# Substitutions in a Three-Strand-and-Helix Site: A Minibinder Against a DUF2288 Domain-Containing Protein

A tryptophan on a strand gives this site its character: a broad, flat aromatic surface that a binder can cover with side chains of many kinds. It belongs to a DUF2288 domain-containing protein from a Cellvibrionales bacterium, and the binder is a minibinder of 91 residues. Structures and outcomes alike are computed: the effect of each substitution is inferred from how a structure prediction model rates the interface, and nothing is measured.

Target sequence: MNDNMLDNIYEQTSKIAWRELARFFAGGKVLLVDNSLNLVEVAAAVSSDSTKVVSQWVGANQLAAVSDEQALDWHQKDEHLWAVVTAPWVLVQLIKKQ

Starting binder sequence: SNPFAYLRLFNEMMDALRKVPDLDQKHKNALLIMQIIGARYIDRMTPDQLERLEKLLDRYERRMKRGELDDDDIEDYVKEFAKLIQEVKNN

Structure prediction before any mutation:
Amino acid sequence: MNDNMLDNIYEQTSKIAWRELARFFAGGKVLLVDNSLNLVEVAAAVSSDSTKVVSQWVGANQLAAVSDEQALDWHQKDEHLWAVVTAPWVLVQLIKKQ
Amino acid sequence: SNPFAYLRLFNEMMDALRKVPDLDQKHKNALLIMQIIGARYIDRMTPDQLERLEKLLDRYERRMKRGELDDDDIEDYVKEFAKLIQEVKNN
């Protein structure tokens, strides 16, 4: 993994309201990252076309498309998520509650 | 050509294909993996490559609407798309 790529991804990671992401969801550009994974690591792998690890995560249901039901629920609750952009994708992860 | 229009068409089609009834999970996974990896190459396609993408999507959309797609058809689609993406990588 290229260190410069990781630094750029850290700079792009932010907490954002789901409602701000609605247009990206409508375009099919949002991916949900399970809390068992490191969001920055996943963004780096998607950025670098790391097909092997992406396949492993999809197969384990750790990287998935956001469903219509989930999107509606998050919209109604005004949910906030960790988000990182790696064009053309926006990767999101639920904020862990204590 | 308008790459935003093609990316949207591609994403909508990939989402629809994953919902074809009775598909084996491995094919649903293959479609999502291809969508994740392949989407970045759509804005790099030449006009000829975009025409090939559009024809590929149209062919499978028509068959999907007729209920004619099965696991073997989805595997063929994944292979055809992967070949196109590999060609785009070599532009």

The tryptophan is W89 of the target. Near it on the strands lie L31, L63, A64 and A65, all nonpolar, and the adjoining loop brings A87 and P88. Target helices supply V46, V54 and V58, interspersed with the small polar residues S47, T51 and S55. Charge is sparse, with D49 and K52 the chief sources. The site is therefore mostly greasy, with a polar rim.

The starting binder is the first template. Its predicted placement on the target is too uncertain for any contact to be assigned, so its residues can be described only by their position and chemistry.

## 1. L32F, I36T and Y41A

All three residues sit on binder helix 2, and none has a contact that can be trusted in the template. The substitutions enlarge one nonpolar side chain, make another partly polar and strip a tyrosine to a methyl group.

For this triple variant, binding to the target is predicted to be lower, and the template stays as it is. The new residues have no reliable contacts either. Lost nonpolar surface at 36 and 41 is a possible reason, but the three effects cannot be separated.

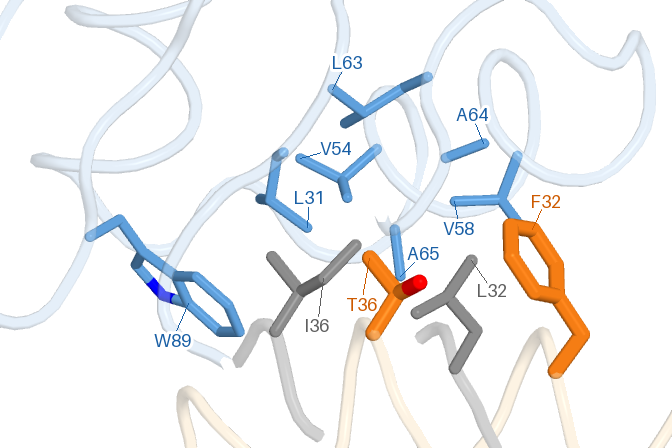
Close-up of I36T and L32F, with the old side chains in gray, the new ones in orange and target residues, including L31, V54, V58 and W89, in blue. Only one of the repeated predictions is pictured each time, with dashes for its possible hydrogen bonds; the text counts only contacts that most of the models share.

## 2. R18F and L32Y

R18 lies on binder helix 1 and L32 on helix 2. Neither has an assignable partner in the template. One substitution exchanges a positive charge for an aromatic ring; the other gives a leucine position a larger, partly polar ring.

R18F with L32Y leaves the predicted hold of the binder on the target looser than the template's, so the pair is not carried forward. The placement remains unsettled. Tyrosine's size may suit position 32 poorly, though R18F could equally be responsible.

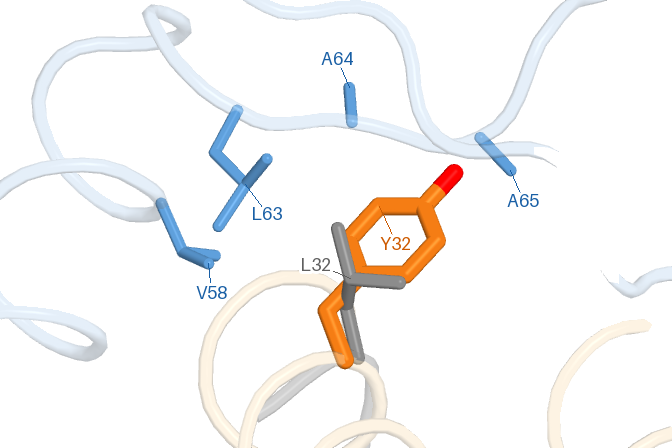
Close-up of L32Y, with target residues V58, L63, A64 and A65.

## 3. N11H, I36V and I37L

N11 is on binder helix 1, while I36 and I37 are neighbors on helix 2. The template offers no dependable contacts for them. Histidine brings a ring to position 11, valine trims position 36, and leucine keeps the size of position 37 but changes its shape.

Predicted binding of the target by this binder deteriorates after the three substitutions, and the template is retained. No new contact can be read with confidence. Valine's smaller size may cost some packing at 36, but no variant here tests it alone.

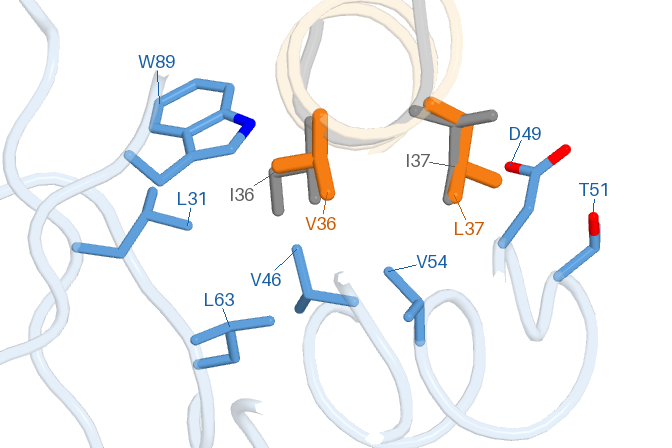
Close-up of I36V and I37L, with target residues including L31, V46, T51, V54 and W89.

## 4. L7Y, N11V and I37T

L7 and N11 are on binder helix 1, and I37 is on helix 2; their contacts in the template are unknown. The variant adds an aromatic ring at 7, makes 11 nonpolar and makes 37 smaller and more polar.

For this combination, predicted binding is steady, and the template is kept. The pose is still too uncertain to show what Y7, V11 and T37 do. Three small effects and three opposing ones would look the same, so no reason can be assigned.

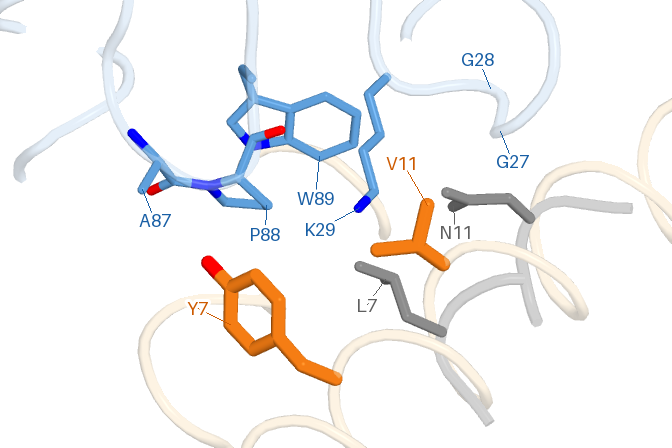
Close-up of N11V and L7Y, with target residues including K29, A87, P88 and W89.

## 5. L32P, I36S and A39G

These substitutions fall along one stretch of binder helix 2, where the template again has no assignable contacts. Two bulky nonpolar residues become proline and serine, and an alanine becomes glycine.

The triple variant leaves the binder's predicted hold on the target looser than before, and it is set aside. No trustworthy contacts appear. Proline and glycine both disfavor a regular helix, so a disturbed helix 2 is a likely contributor, alongside the loss of nonpolar bulk.

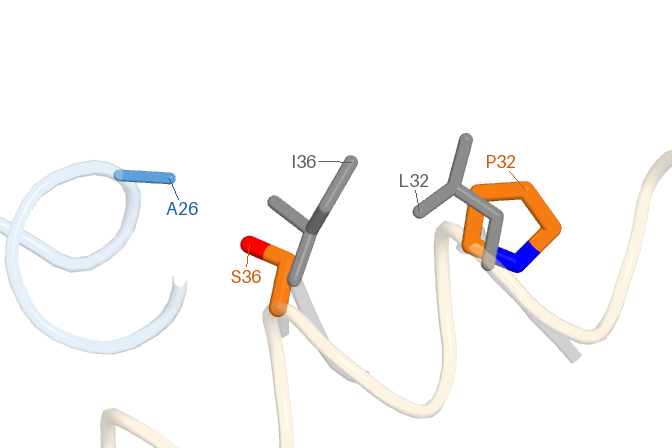
Close-up of I36S and L32P, with the old binder laid onto the new pose and target residue A26 drawn.

## 6. Q35K and R40H

Q35 and R40 are both polar residues of binder helix 2, with no reliable partners in the template. Lysine adds a positive charge at 35, while histidine is shorter than arginine and less firmly charged.

Predicted binding of the target remains comparable after Q35K and R40H, and the template does not change. The contacts are as uncertain as before. Both positions stay polar, which may limit the effect, although compensation between the two is also possible.

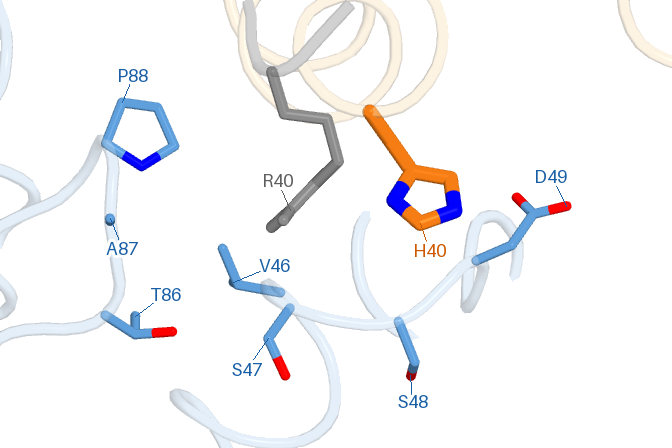
Close-up of R40H, with target residues including V46, S47, D49, A87 and P88.

## 7. L32N and R40P

The same helix carries both substitutions. L32 changes from nonpolar to polar, and R40 loses its long charged side chain to proline. Neither original residue has an assignable contact in the template.

For L32N with R40P, binding is predicted to be lower, and the template stands. The new residues have no settled contacts. Proline within a helix is a plausible cause, as is a polar side chain at 32; the pair does not distinguish them.

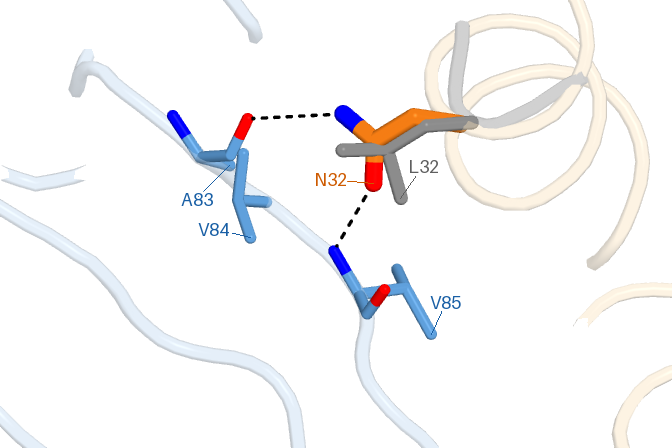
Close-up of L32N, with the old binder laid onto the new pose and target residues A83, V84 and V85.

## 8. P3S

P3 lies in the loop ahead of binder helix 1. It has no dependable contact in the template. Serine replaces its rigid ring with a small, polar and more flexible residue.

P3S leaves the predicted hold of the binder on the target far tighter than the template's, and this variant becomes the new template. The placement is now clear enough for contacts to be read elsewhere in the binder, yet S3 itself has no lasting contact with the target. The contacts therefore do not explain the gain; greater freedom in the loop is only a possibility.

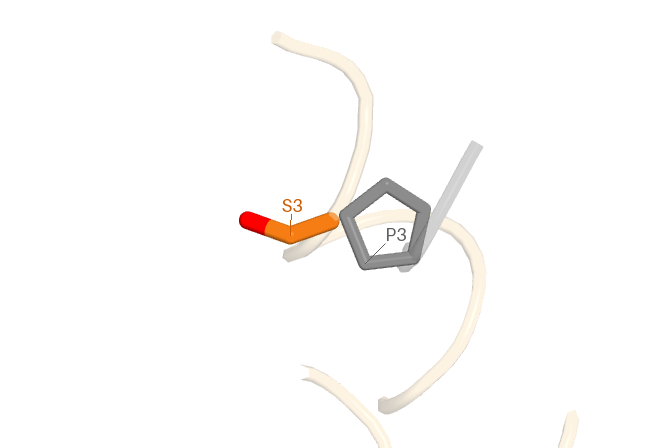
Close-up of P3S, with the old binder laid onto the new pose and no target residue close enough to be drawn.

## 9. N11S, Q35G and I37Y

In the template, N11 on helix 1 only grazes target K29. On helix 2, Q35 lies against W89, and I37 packs against T51 and V54. The variant shortens the first, removes the second side chain and puts a large aromatic ring at the third.

Predicted binding of the target deteriorates greatly after these substitutions, and the template is kept. The pose is no longer reliable, so no replacement contacts can be named. Glycine has no side chain with which to cover W89, one likely loss among three changes.

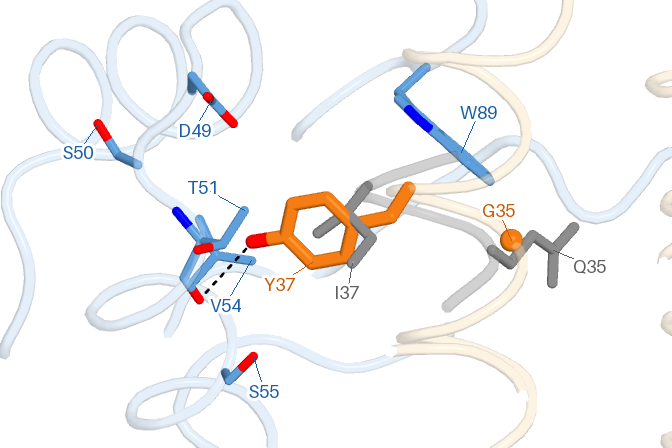
Close-up of I37Y and Q35G, with target residues including D49, T51, V54 and W89.

## 10. I33M

I33 sits on binder helix 2 and packs against S55 and V58 of the target. Methionine is also nonpolar, but its side chain is longer, unbranched and more flexible.

For I33M alone, binding to the target is predicted to be far lower, and isoleucine stays in the template. M33 packs against T51, V54 and S55 but no longer against V58. Elsewhere, L7 reaches P88, I37 touches D49, and the backbone of I36 hydrogen-bonds to W89. The added contacts do not rescue the prediction; a poorer fit beside V58 is a reasonable inference.

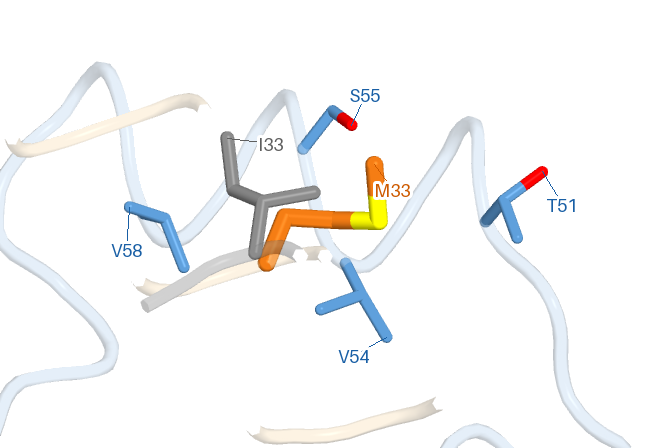
Close-up of I33M, with target residues T51, V54, S55 and V58.

## 11. A39S

A39, farther along helix 2, rests against P88 and W89. The substitution adds one hydroxyl group to a small side chain.

A39S leaves the predicted hold on the target far looser than the template's, so A39 remains. The placement becomes uncertain and S39 has no dependable contacts. The hydroxyl brings polarity to a largely nonpolar contact, a plausible cost on this background, though the size of the drop is surprising for so small a change.

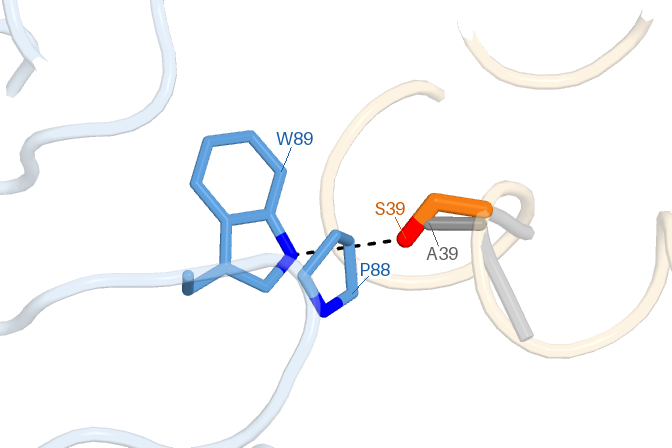
Close-up of A39S, with target residues P88 and W89.

## 12. R40L and Y41E

R40 and Y41 are adjacent on helix 2. R40 packs against S47, forms a salt bridge with D49, and its side chain hydrogen-bonds to the backbone of A87. Y41 both packs against D49 and hydrogen-bonds to it. The variant makes position 40 nonpolar and position 41 acidic.

Predicted binding of the target deteriorates greatly after the double substitution, and the template is unchanged. Neither L40 nor E41 has a reliable contact. Leucine cannot form the salt bridge, and glutamate brings a negative charge toward D49; either could contribute.

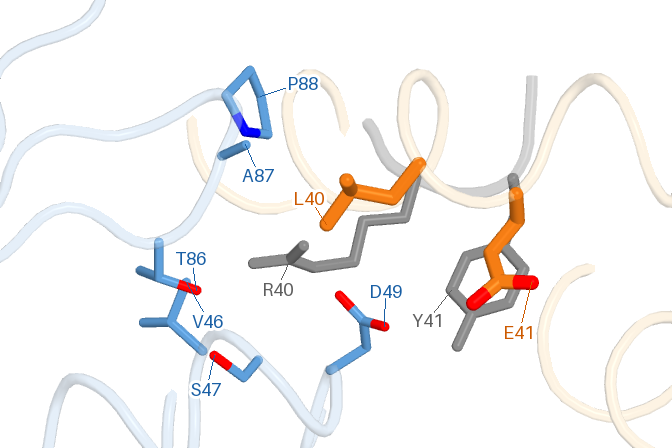
Close-up of R40L and Y41E, with the variant laid onto the earlier design's pose and target residues including V46, S47, D49 and A87.

## 13. L32I and Q35M

L32 packs against V58 and A64 of the target, while Q35, on the same helix, lies against W89. Isoleucine preserves the size of L32 but moves its branch; methionine replaces the polar end of Q35 with a nonpolar one.

For L32I with Q35M, binding is predicted to be far lower, and the template is retained. No dependable contacts remain at either position. A change of shape at 32 may disturb its packing, but the loss cannot be divided between the two residues.

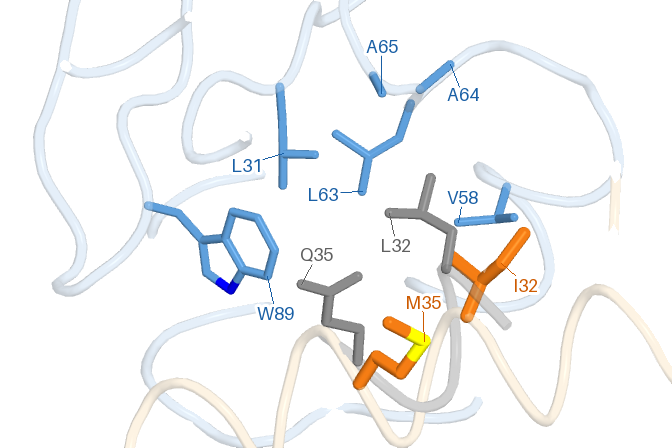
Close-up of L32I and Q35M, with target residues including L31, V58, A64 and W89.

## 14. N11D and A39S

N11 grazes K29 in the template, and A39 packs against P88 and W89. Aspartate adds a negative charge at 11, while serine adds a hydroxyl at 39.

The pair leaves the binder's predicted hold on the target tighter than the template's, and both substitutions are carried forward. D11 forms a salt bridge with K29, and S39 lightly touches K29, P88 and W89. Opposite charges at 11 and K29 offer a likely reason. Since A39S alone is predicted to be harmful, its acceptance here appears to depend on D11, but N11D alone is untested.

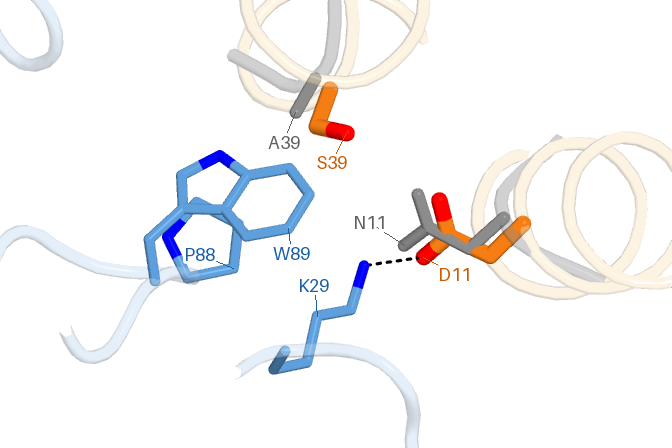
Close-up of A39S and N11D, with target residues K29, P88 and W89.

## 15. D11N and I33M

D11 holds its salt bridge with K29 in the new template, and I33 still packs against S55 and V58. This variant returns 11 to a neutral asparagine and places methionine at 33.

Predicted binding of the target deteriorates greatly after D11N and I33M, so D11 and I33 are kept. The pose becomes unreliable. Asparagine cannot maintain the salt bridge, but I33M is also costly by itself on the earlier template, so the share due to residue 11 stays unknown.

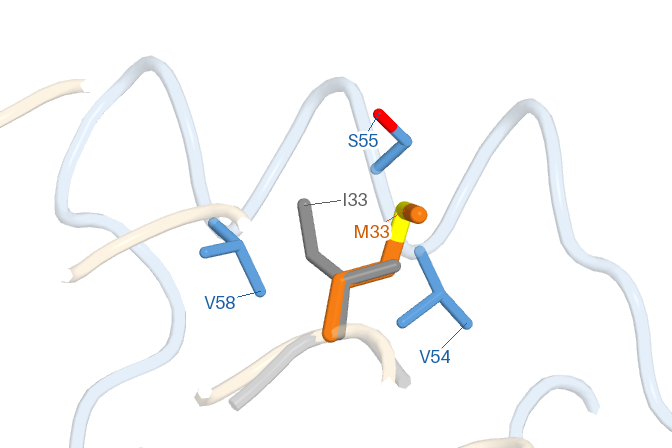
Close-up of I33M, with target residues V54, S55 and V58.

## 16. L7K and Y77F

L7, on helix 1, and Y77, on helix 4, have no lasting contact with the target in the template. Lysine brings a positive charge to a nonpolar position; phenylalanine removes the hydroxyl of tyrosine.

For this pair, binding is predicted to be far lower, and neither substitution is adopted. The placement of the variant is not dependable. The template's contacts do not explain the drop, and an effect within the binder itself is only a guess.

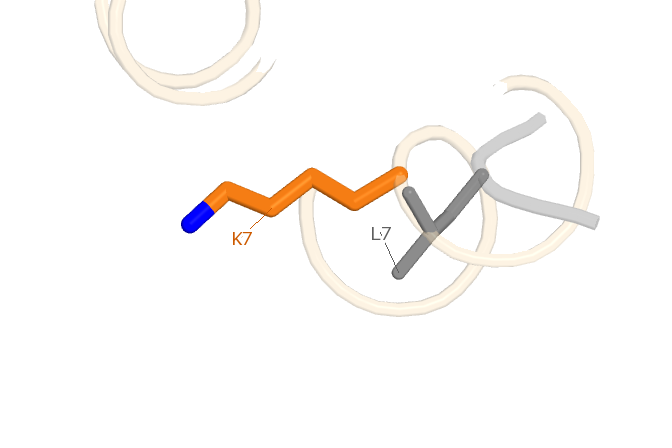
Close-up of L7K, with no target residue close enough to be drawn.

## 17. I33M

Here I33M stands alone on the template that carries D11 and S39. I33 packs against S55 and V58, as it does in the earlier template.

The substitution leaves the predicted hold on the target far looser than the template's, and I33 is retained. M33 keeps S55 but loses V58, while I37 gains packing against V54. Both isolated tests of methionine thus lose the V58 contact, which supports, without proving, a preference for isoleucine's compact shape.

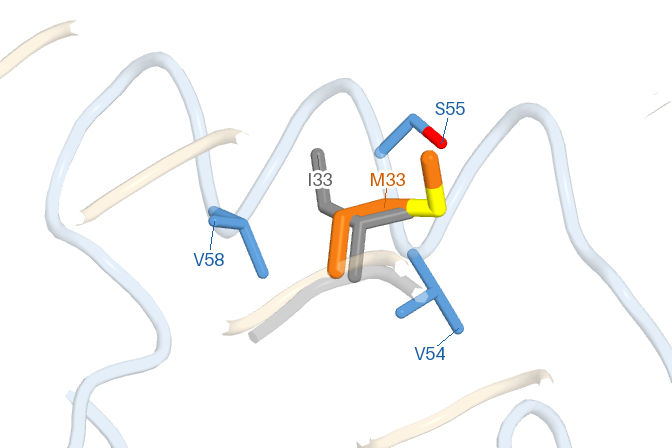
Close-up of I33M, with target residues V54, S55 and V58.

## 18. L57I

L57 is on binder helix 3 and does not steadily touch the target. Isoleucine has the same size and a similar nonpolar character, but a different branching pattern.

Predicted binding of the target deteriorates greatly after L57I, and the template keeps leucine. I57 makes no steady target contact either. I37 gains packing against V54, while R40 loses a hydrogen bond to T86. These small shifts do not adequately explain so large a drop; altered packing inside the binder is possible.

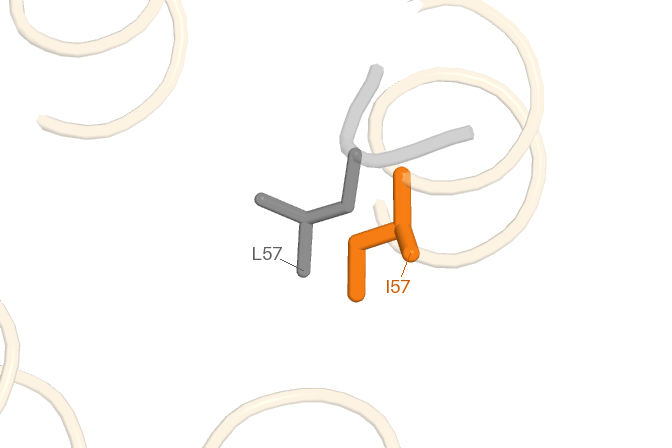
Close-up of L57I, with the old binder laid onto the new pose and no target residue close enough to be drawn.

## 19. D24E, P47D and D48E

D24 is on helix 2, and P47 and D48 are on helix 3; none steadily touches the target. Two aspartates become the longer glutamate, and a proline becomes aspartate.

For this triple variant, binding to the target is predicted to be higher, and all three substitutions enter the template. The new residues still make no steady target contact. Elsewhere, L9 packs against T51, and E12 hydrogen-bonds to T51 and the backbone of K52. In exchange, the D11–K29 and R40–D49 salt bridges and the R40–T86 hydrogen bond disappear. The gain may reflect a shifted pose, but no single substitution can be credited.

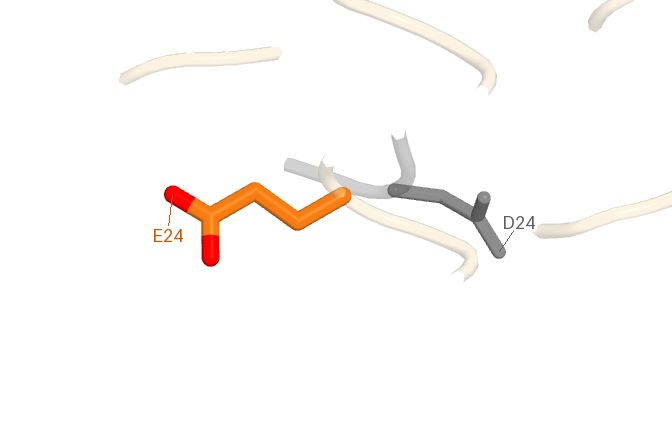
Close-up of D24E, with no target residue close enough to be drawn.

## The Final Design

The last variant is the best of the series. It carries P3S, N11D, D24E, A39S, P47D and D48E, and its binding is predicted to be far stronger than that of the starting binder.

Final binder sequence: SNSFAYLRLFDEMMDALRKVPDLEQKHKNALLIMQIIGSRYIDRMTDEQLERLEKLLDRYERRMKRGELDDDDIEDYVKEFAKLIQEVKNN

Its interface is predicted with confidence. Helix 2 provides the center: L32 meets L31, V58 and A64; I33 meets S55 and V58; and I36 meets L31, V46, V54 and W89. Q35 and S39 also cover W89, which S39 hydrogen-bonds. At the rim, Y41 hydrogen-bonds to D49, K89 forms a salt bridge with D49, and R40 reaches the backbone of V46 and A87.

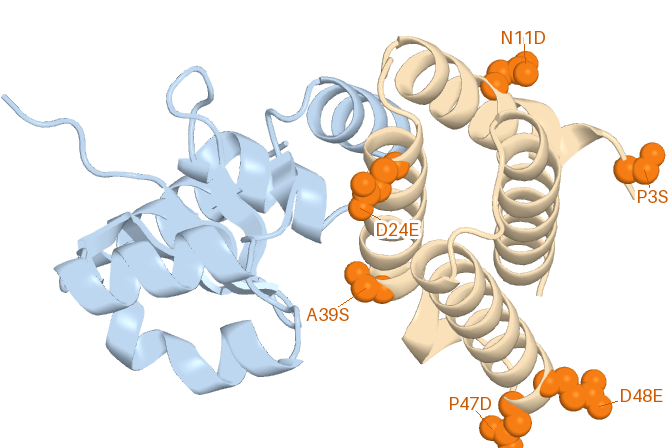
The whole final complex, with the target in pale blue, the binder in pale orange and the side chains that differ from the start as orange spheres.

## What This Target Wants from a Binder

The predictions favor a nonpolar ridge on helix 2 facing the target's valines, L31 and W89. Position 33 gives the clearest lesson: isoleucine is preferred, and methionine is costly in both isolated tests. Leucine is the safest choice at 32, where phenylalanine, tyrosine, proline, asparagine and isoleucine all accompany losses, though always with other substitutions. Isoleucine is likewise favored at 36 over valine, threonine and serine, with the same reservation. Position 37 is less clear: leucine and tyrosine occur in weaker variants, but threonine occurs in one that holds steady.

Around W89, glutamine at 35 and a small residue at 39 suit the final pose. Glycine or methionine at 35 accompanies large losses, whereas lysine appears in a steady variant whose pose is uncertain. Serine at 39 depends on context: it is harmful alone on one background and accepted alongside D11.

The polar rim favors arginine at 40 and tyrosine at 41, close to D49. Leucine at 40 and glutamate at 41 fail together, so their separate costs are unknown; histidine at 40 appears in a steady pair. An acid at 11 can pair with K29, but that bridge is absent from the final pose and should not be treated as essential.

Finally, the contacts are not the whole story. P3S brings a large predicted gain and L57I a large predicted loss, each alone and each without a steady target contact of its own. The predictions favor preserving the helix 2 surface, avoiding proline within it, and treating distant positions as capable of changing the whole pose.